# Antibody Fv design against glycine cleavage system protein H

The target was protein H from Enterococcaceae, the lipoyl carrier of the glycine cleavage system.

Target sequence: MRKESKQLWLEKKENTITVGLTPELQEELGEVNFADIAELGSIEAEDVLAEVEASKTVIEINAPISGKIVERNDKADEDPSILNAEDEQKNWLVVLEDVAETDWQQLTE

Starting Fv, heavy chain (HC) and light chain (LC): VH: QVQLQESGPGLVAPSQSLSITCTVSGFSLTSYNVNWVRQPPGKGLEWLGMISYRGRTAYNSALKSRLSISKDNSKSQVFLKMNSLHTDDTARYYCARGRFSSLAYWGQGTTVTVSS VL: DIVLTQSPASLSASVGETVTITCRASGNLGFFLAWYQQKQGKSPQLLVYYTSNLQDGVPSRFSGSGSGTQYSLKINSLQPDDFGSYYCQHEPVENKTFGGGTKLEIK

The site was strongly acidic. It spanned helical residues E24, L25, E28 and L29; strand residues D36, I37, E51, T57 to E60 and N62; and loop residues K6, Q7, A38, E39 and A45 to V48. Residues labelled HC or LC belong to the antibody and all others to the target, with numbering sequential along each chain.

All structures and binding outcomes here were predicted in silico, not measured. Each step mutated the reference, meaning the best design up to that point, and was judged against it.

1. HC S31T, in CDR-H1, left predicted affinity about the same, and the starting design remained the reference. Serine and threonine both made a main-chain hydrogen bond to the backbone of V48. That bond needs no particular side chain, which probably explains why the added methyl group mattered so little.

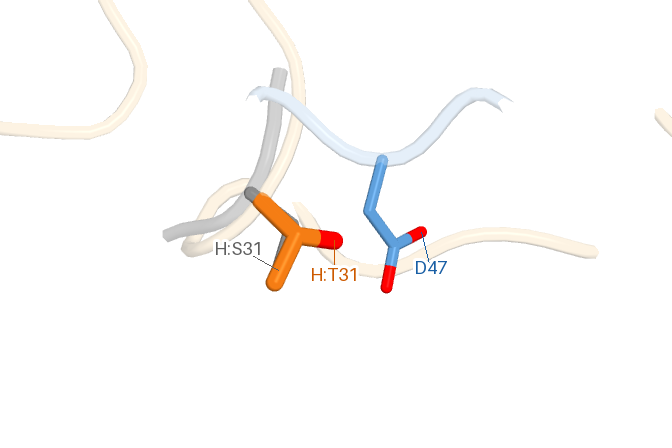
HC S31T near D47, with the old side chain in gray, the new one in orange and target residues in blue. Only one of the repeated predictions is pictured each time, with dashes for its possible hydrogen bonds; the text follows the consensus of the predictions, so the two can differ.

2. HC S31H/LC G30N had a large negative predicted effect and was discarded. HC S31 had bonded to the V48 backbone, while LC G30 in CDR-L1 had only grazed E28. The mutant could not be placed reliably on the target, so its contacts were unknown. Either larger side chain might have crowded the interface.

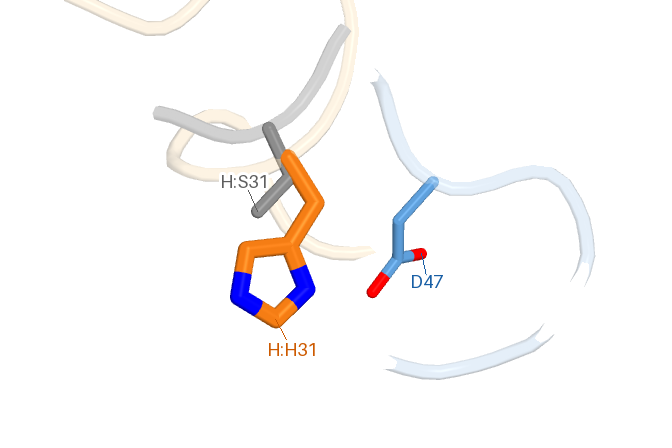
The HC S31H mutation, shown with target D47.

3. HC Y32R increased predicted affinity and became the reference. The CDR-H1 tyrosine had lain against E46 and D47 and hydrogen-bonded to D47. Arginine kept that packing, formed salt bridges with both acids and bonded to the backbone of A45 and E46. HC S31 also gained a bond to D47 and LC F31 a backbone bond to E28, while HC R99 lost one to E60. A positive charge plausibly suited this acidic loop better than tyrosine did.

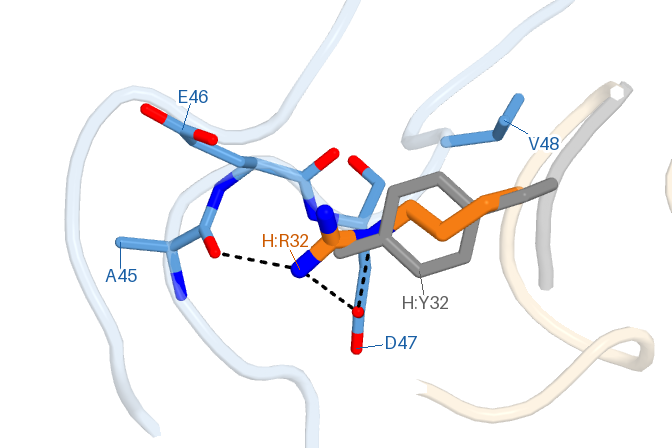
HC Y32R beside the target loop of A45, E46, D47 and V48.

4. LC F32P was far inferior by the score and was dropped. The CDR-L1 phenylalanine had covered L25, E28, T57 and I59, a largely nonpolar patch between helix and strand. Proline reached only E28. LC F31 shifted onto T57 and I59 at the expense of Q7 and L25, and HC Y53 lost a bond to D36. The patch seemed to need a large hydrophobic side chain, though proline may also have distorted the loop.

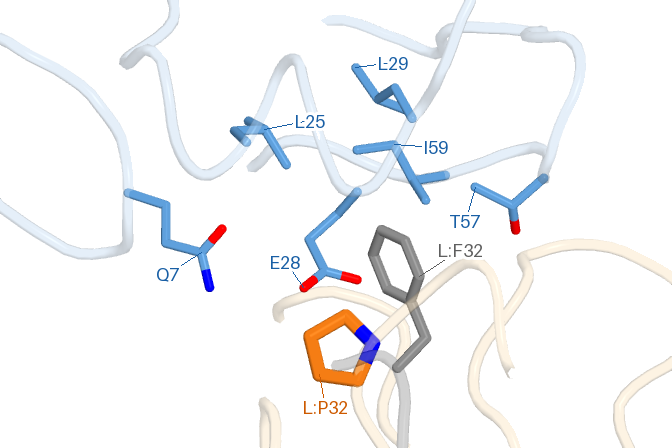
LC F32P with target L25, E28, L29, T57 and I59.

5. HC R54Q/HC F100Q decreased predicted affinity, so neither was kept. In CDR-H2, a salt bridge and packing with D36 gave way to a neutral hydrogen bond. In CDR-H3, glutamine preserved the backbone bond to N62 but lost the phenylalanine's packing on K6 and N62. Losing that nonpolar cover was a plausible cost, but this step could not separate the two mutations.

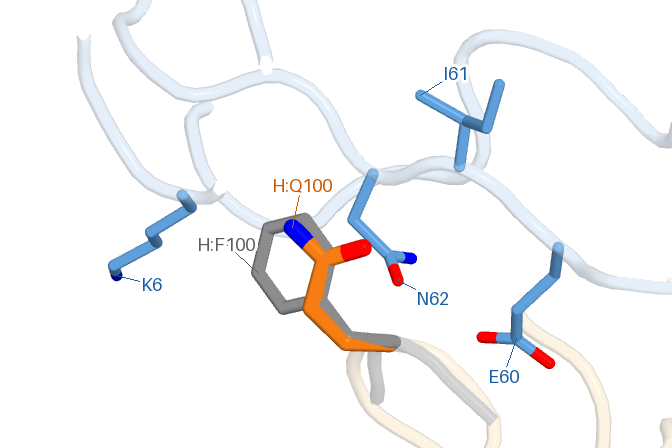
HC F100Q with target K6, E60, I61 and N62.

6. For HC S101P, the predicted effect was strongly negative, and the serine stayed. This CDR-H3 residue had hydrogen-bonded to the backbone of E60, whereas proline made only marginal contact there. The LC F31 backbone bond to E28 also disappeared. Proline has neither a hydroxyl nor an amide hydrogen to donate, and it likely fitted poorly against a strand that offered hydrogen-bonding partners.

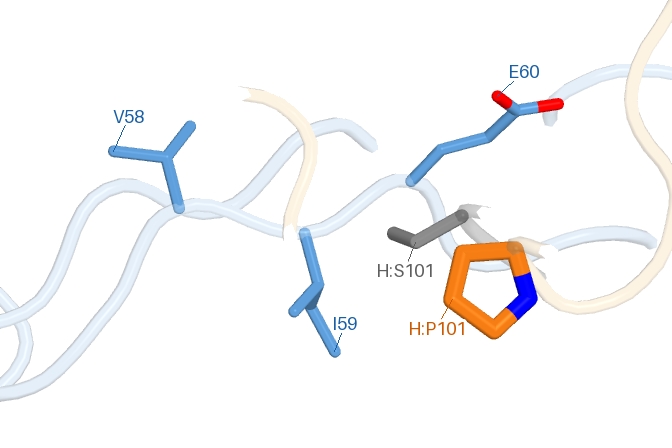
HC S101P beside target V58, I59 and E60.

7. HC Y105H/LC F31S/LC F32H sharply lowered predicted affinity and was rejected. HC Y105 in CDR-H3 had bonded to E46, and the two LC phenylalanines had together covered Q7, L25, E28, T57 and I59. No dependable binding geometry emerged for the mutant. Making both phenylalanines smaller and polar may have removed a hydrophobic anchor, although the HC mutation could have contributed.

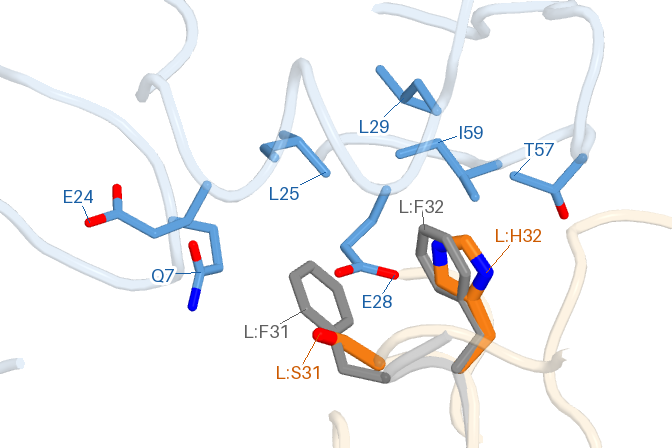
LC F31S/LC F32H laid onto the earlier design's pose, with target Q7, L25, E28, T57 and I59.

8. HC R32N/LC P92A was far superior by the score, and both mutations entered the reference. Asparagine gave up the arginine's salt bridges, packing and bonds to the target backbone, keeping a hydrogen bond to D47. HC S31 lost its bond to D47, but HC R97 gained a salt bridge there, HC Y105 settled against E46 and HC R99 regained its backbone bond to E60. In CDR-L3, alanine only brushed T57 and V58, as proline had. The smaller HC residue may have let CDR-H3 engage the acidic loop, or alanine may have relaxed CDR-L3; neither was tested alone.

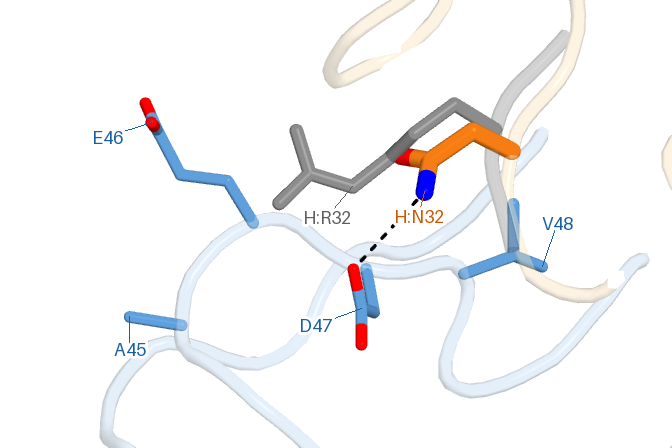
HC R32N with target A45, E46, D47 and V48.

9. Predicted affinity fell with LC Y49K/LC V93L, and the reference stood. The framework tyrosine had rested on K6, while lysine found no stable partner. Leucine in CDR-L3 reproduced the valine's packing on E51 and V58 to E60 and its backbone bond to V58. HC F100 moved from K6 toward E60 and I61, and LC F31 left Q7. Lysine was the likelier cause, since it removed a ring and put a positive charge near K6.

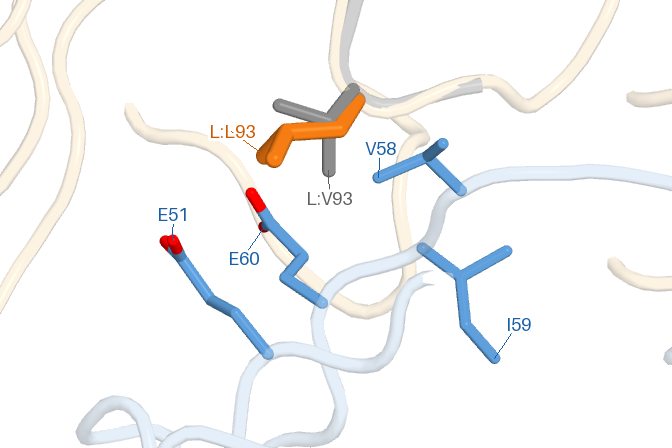
LC V93L with target E51, V58, I59 and E60.

10. HC Y53F/HC R54T/LC Y49K produced a large drop in predicted affinity and was set aside. HC Y53 in CDR-H2 had bonded to the side chain and backbone of D36 and packed on D36, V48 and E51; phenylalanine retained only V48. Threonine lost the arginine's salt bridges to D36 and E39, and lysine again gave up K6. Stripping polar partners from this acidic patch may have compounded the LC loss.

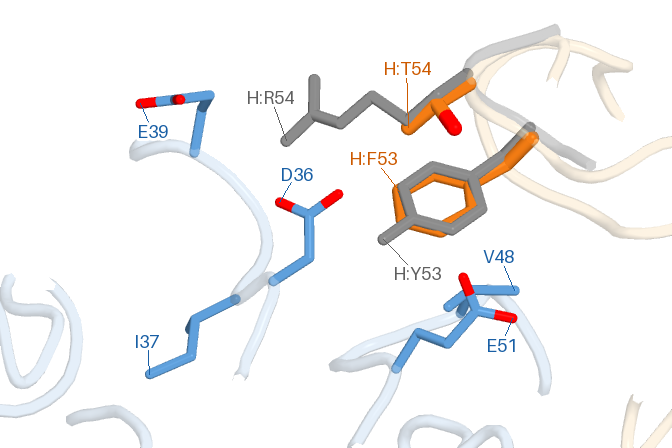
HC Y53F/HC R54T with target D36, E39, V48 and E51.

11. HC R99N/HC S101I/LC F31Y was inferior by the score and went no further. In CDR-H3, asparagine reduced the E46 salt bridge to a hydrogen bond and lost the backbone bond to E60, while isoleucine traded the serine's bond for packing on I59 and E60. The LC tyrosine held E28 but not Q7, E24 or L25. HC F100 and LC Y49 also came off K6. New hydrogen bonds to E46, E24 and Q7 apparently did not compensate, though no single mutation could be blamed.

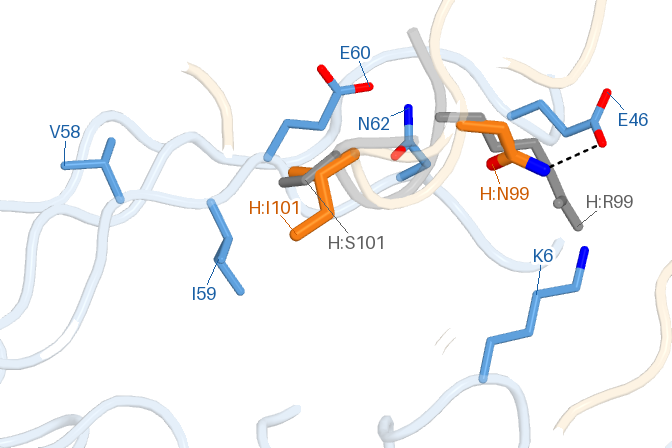
HC R99N/HC S101I with target K6, E46, I59, E60 and N62.

12. The predicted effect of LC F31K/LC Y50N was negative, and neither was retained. Lysine kept the packing and backbone bond at E28 but lost Q7, E24 and L25, and it formed no salt bridge despite the nearby acids. In CDR-L2, asparagine replaced the tyrosine's packing on Q7 with a hydrogen bond. This edge of the site appeared to favor nonpolar cover over extra polar groups.

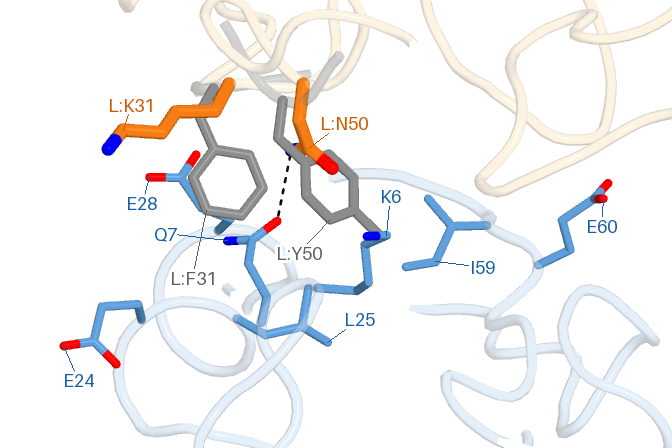
LC F31K/LC Y50N with target Q7, E24, L25 and E28.

13. HC R54H/HC R56Y made no appreciable difference to predicted affinity, so the reference was unchanged. The CDR-H2 arginines had formed salt bridges, HC R54 with D36 and E39 and HC R56 with E51. Histidine only skimmed D36 and E51, and tyrosine had no lasting contact. These bridges apparently added little, perhaps because water competed for them. That pointed toward the accompanying mutations as the main costs in steps 5 and 10.

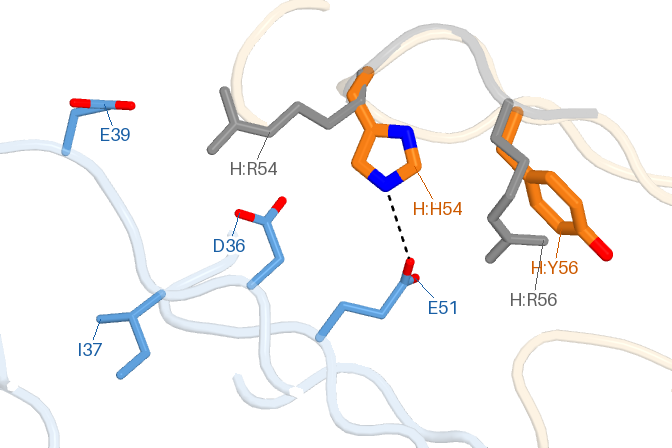
HC R54H/HC R56Y with target D36, I37, E39 and E51.

14. HC N33D/HC G98N/LC F31Y lowered predicted affinity and was not adopted. HC N33 in CDR-H1 had bonded to E60, whereas aspartate placed a negative charge beside E51 and E60. HC N98 in CDR-H3 gained a bond and packing at E60, which glycine had scarcely reached. The LC tyrosine lost Q7 and L25 but bonded to the K6 backbone. LC S52 and LC N53 also bonded to K6, while HC F100 lost its packing on K6 and N62. Charge repulsion was a likely contributor, though it was not isolated.

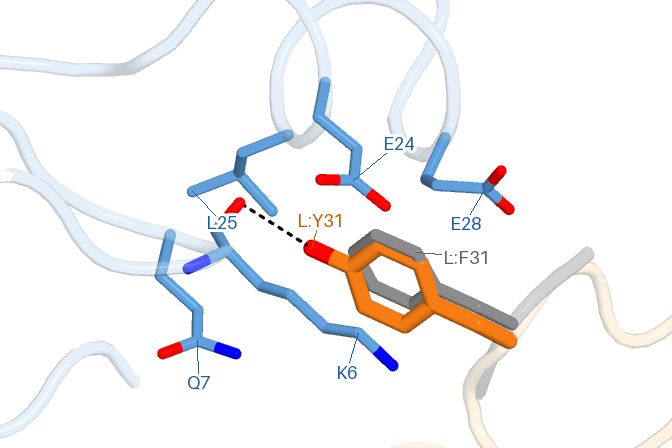
LC F31Y with target K6, Q7, E24, L25 and E28.

15. With LC F32V/LC Y49I, predicted affinity decreased, and both aromatic residues stayed. Valine, like proline earlier, touched E28 but no longer L25, T57 or I59. Isoleucine maintained the packing on K6, joined by LC Y50 and LC N53, while HC N33 and HC R99 lost their bonds to E60. Valine was the stronger suspect, being hydrophobic but probably too short to span the patch.

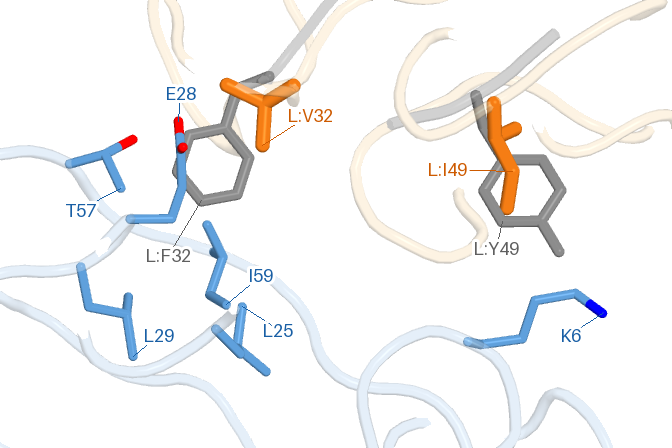
LC F32V/LC Y49I with target K6, L25, E28, T57 and I59.

16. HC Y53W/HC F100L/LC V93L had a positive predicted effect and became the reference. Tryptophan gave up the tyrosine's contacts with D36, kept V48 and E51, reached A38 and hydrogen-bonded to E51. Both leucines preserved their predecessors' contacts, HC L100 with K6 and N62 and LC L93 with E51 and V58 to E60. HC R99 moved away from the like charge of K6 and onto N62. A broader ring that could still donate a hydrogen bond may have helped, but the gain belonged to the combination.

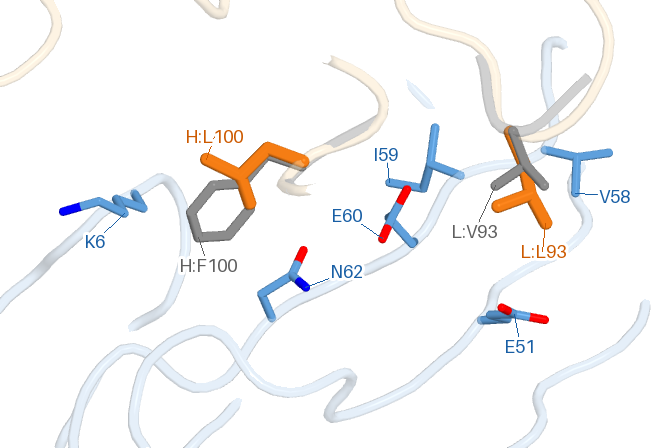
HC F100L/LC V93L with target K6, E51, V58, I59, E60 and N62.

17. LC F31I scored about level with the reference and was not carried forward. Isoleucine kept the packing on Q7 and E28 and the backbone bond to E28, but lost E24 and L25. An aromatic ring therefore seemed unnecessary here. Unlike the tyrosine and lysine tried earlier, this nonpolar substitute held on to Q7.

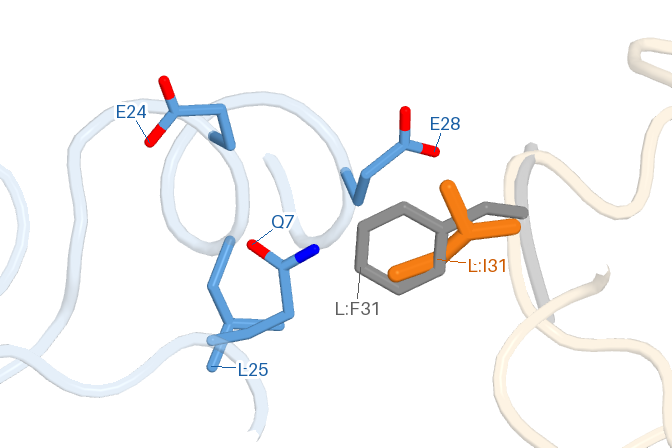
LC F31I with target Q7, E24, L25 and E28.

The best design came from step 16 and carried HC Y32N/HC Y53W/HC F100L/LC P92A/LC V93L relative to the start. Its predicted affinity was far higher than that of the starting Fv, and its interface was modelled with confidence.

Final sequences: VH: QVQLQESGPGLVAPSQSLSITCTVSGFSLTSNNVNWVRQPPGKGLEWLGMISWRGRTAYNSALKSRLSISKDNSKSQVFLKMNSLHTDDTARYYCARGRLSSLAYWGQGTTVTVSS VL: DIVLTQSPASLSASVGETVTITCRASGNLGFFLAWYQQKQGKSPQLLVYYTSNLQDGVPSRFSGSGSGTQYSLKINSLQPDDFGSYYCQHEALENKTFGGGTKLEIK

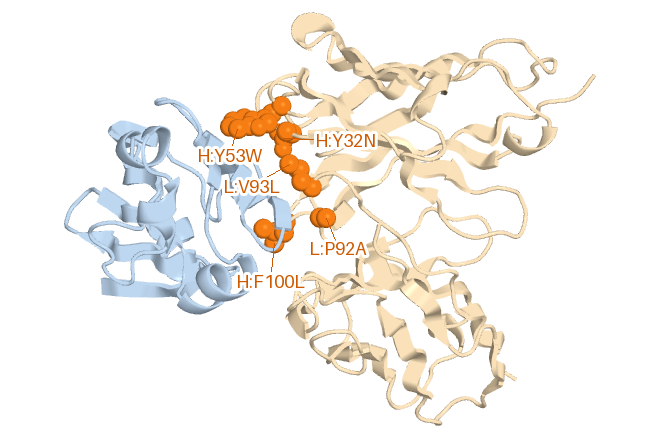
The whole final complex, with the target in pale blue, the binder in pale orange and side chains that differ from the start as orange spheres.

The predictions favored hydrophobic cover combined with well-placed hydrogen bonds. The patch formed by L25, T57 and I59 called for phenylalanine at LC 32, since every design that replaced it scored lower. Nonpolar residues suited LC 31 over Q7 and E28, LC 93 over V58 to E60, and HC 100 over K6 and N62. Tyrosines at LC 49 and LC 50 covered K6 and Q7. At HC 53, the preferred design had a large ring able to donate a hydrogen bond to E51.

Among the polar contacts, the predictions favored serine at HC 101 against the E60 backbone and asparagine at HC 33 beside E51 and E60. The E46 and D47 loop was best served by asparagine at HC 32, introduced together with LC A92, and supported by HC R97, HC R99 and HC Y105. The salt bridges from HC R54 and HC R56 appeared dispensable.

The predictions argued against proline at HC 101 or LC 32. Less firmly, because these mutations came in combinations, they also disfavored lysine near K6, an acid near E51 and E60, polar replacements for the hydrophobic residues, and added bulk at HC 31 and LC 30 together.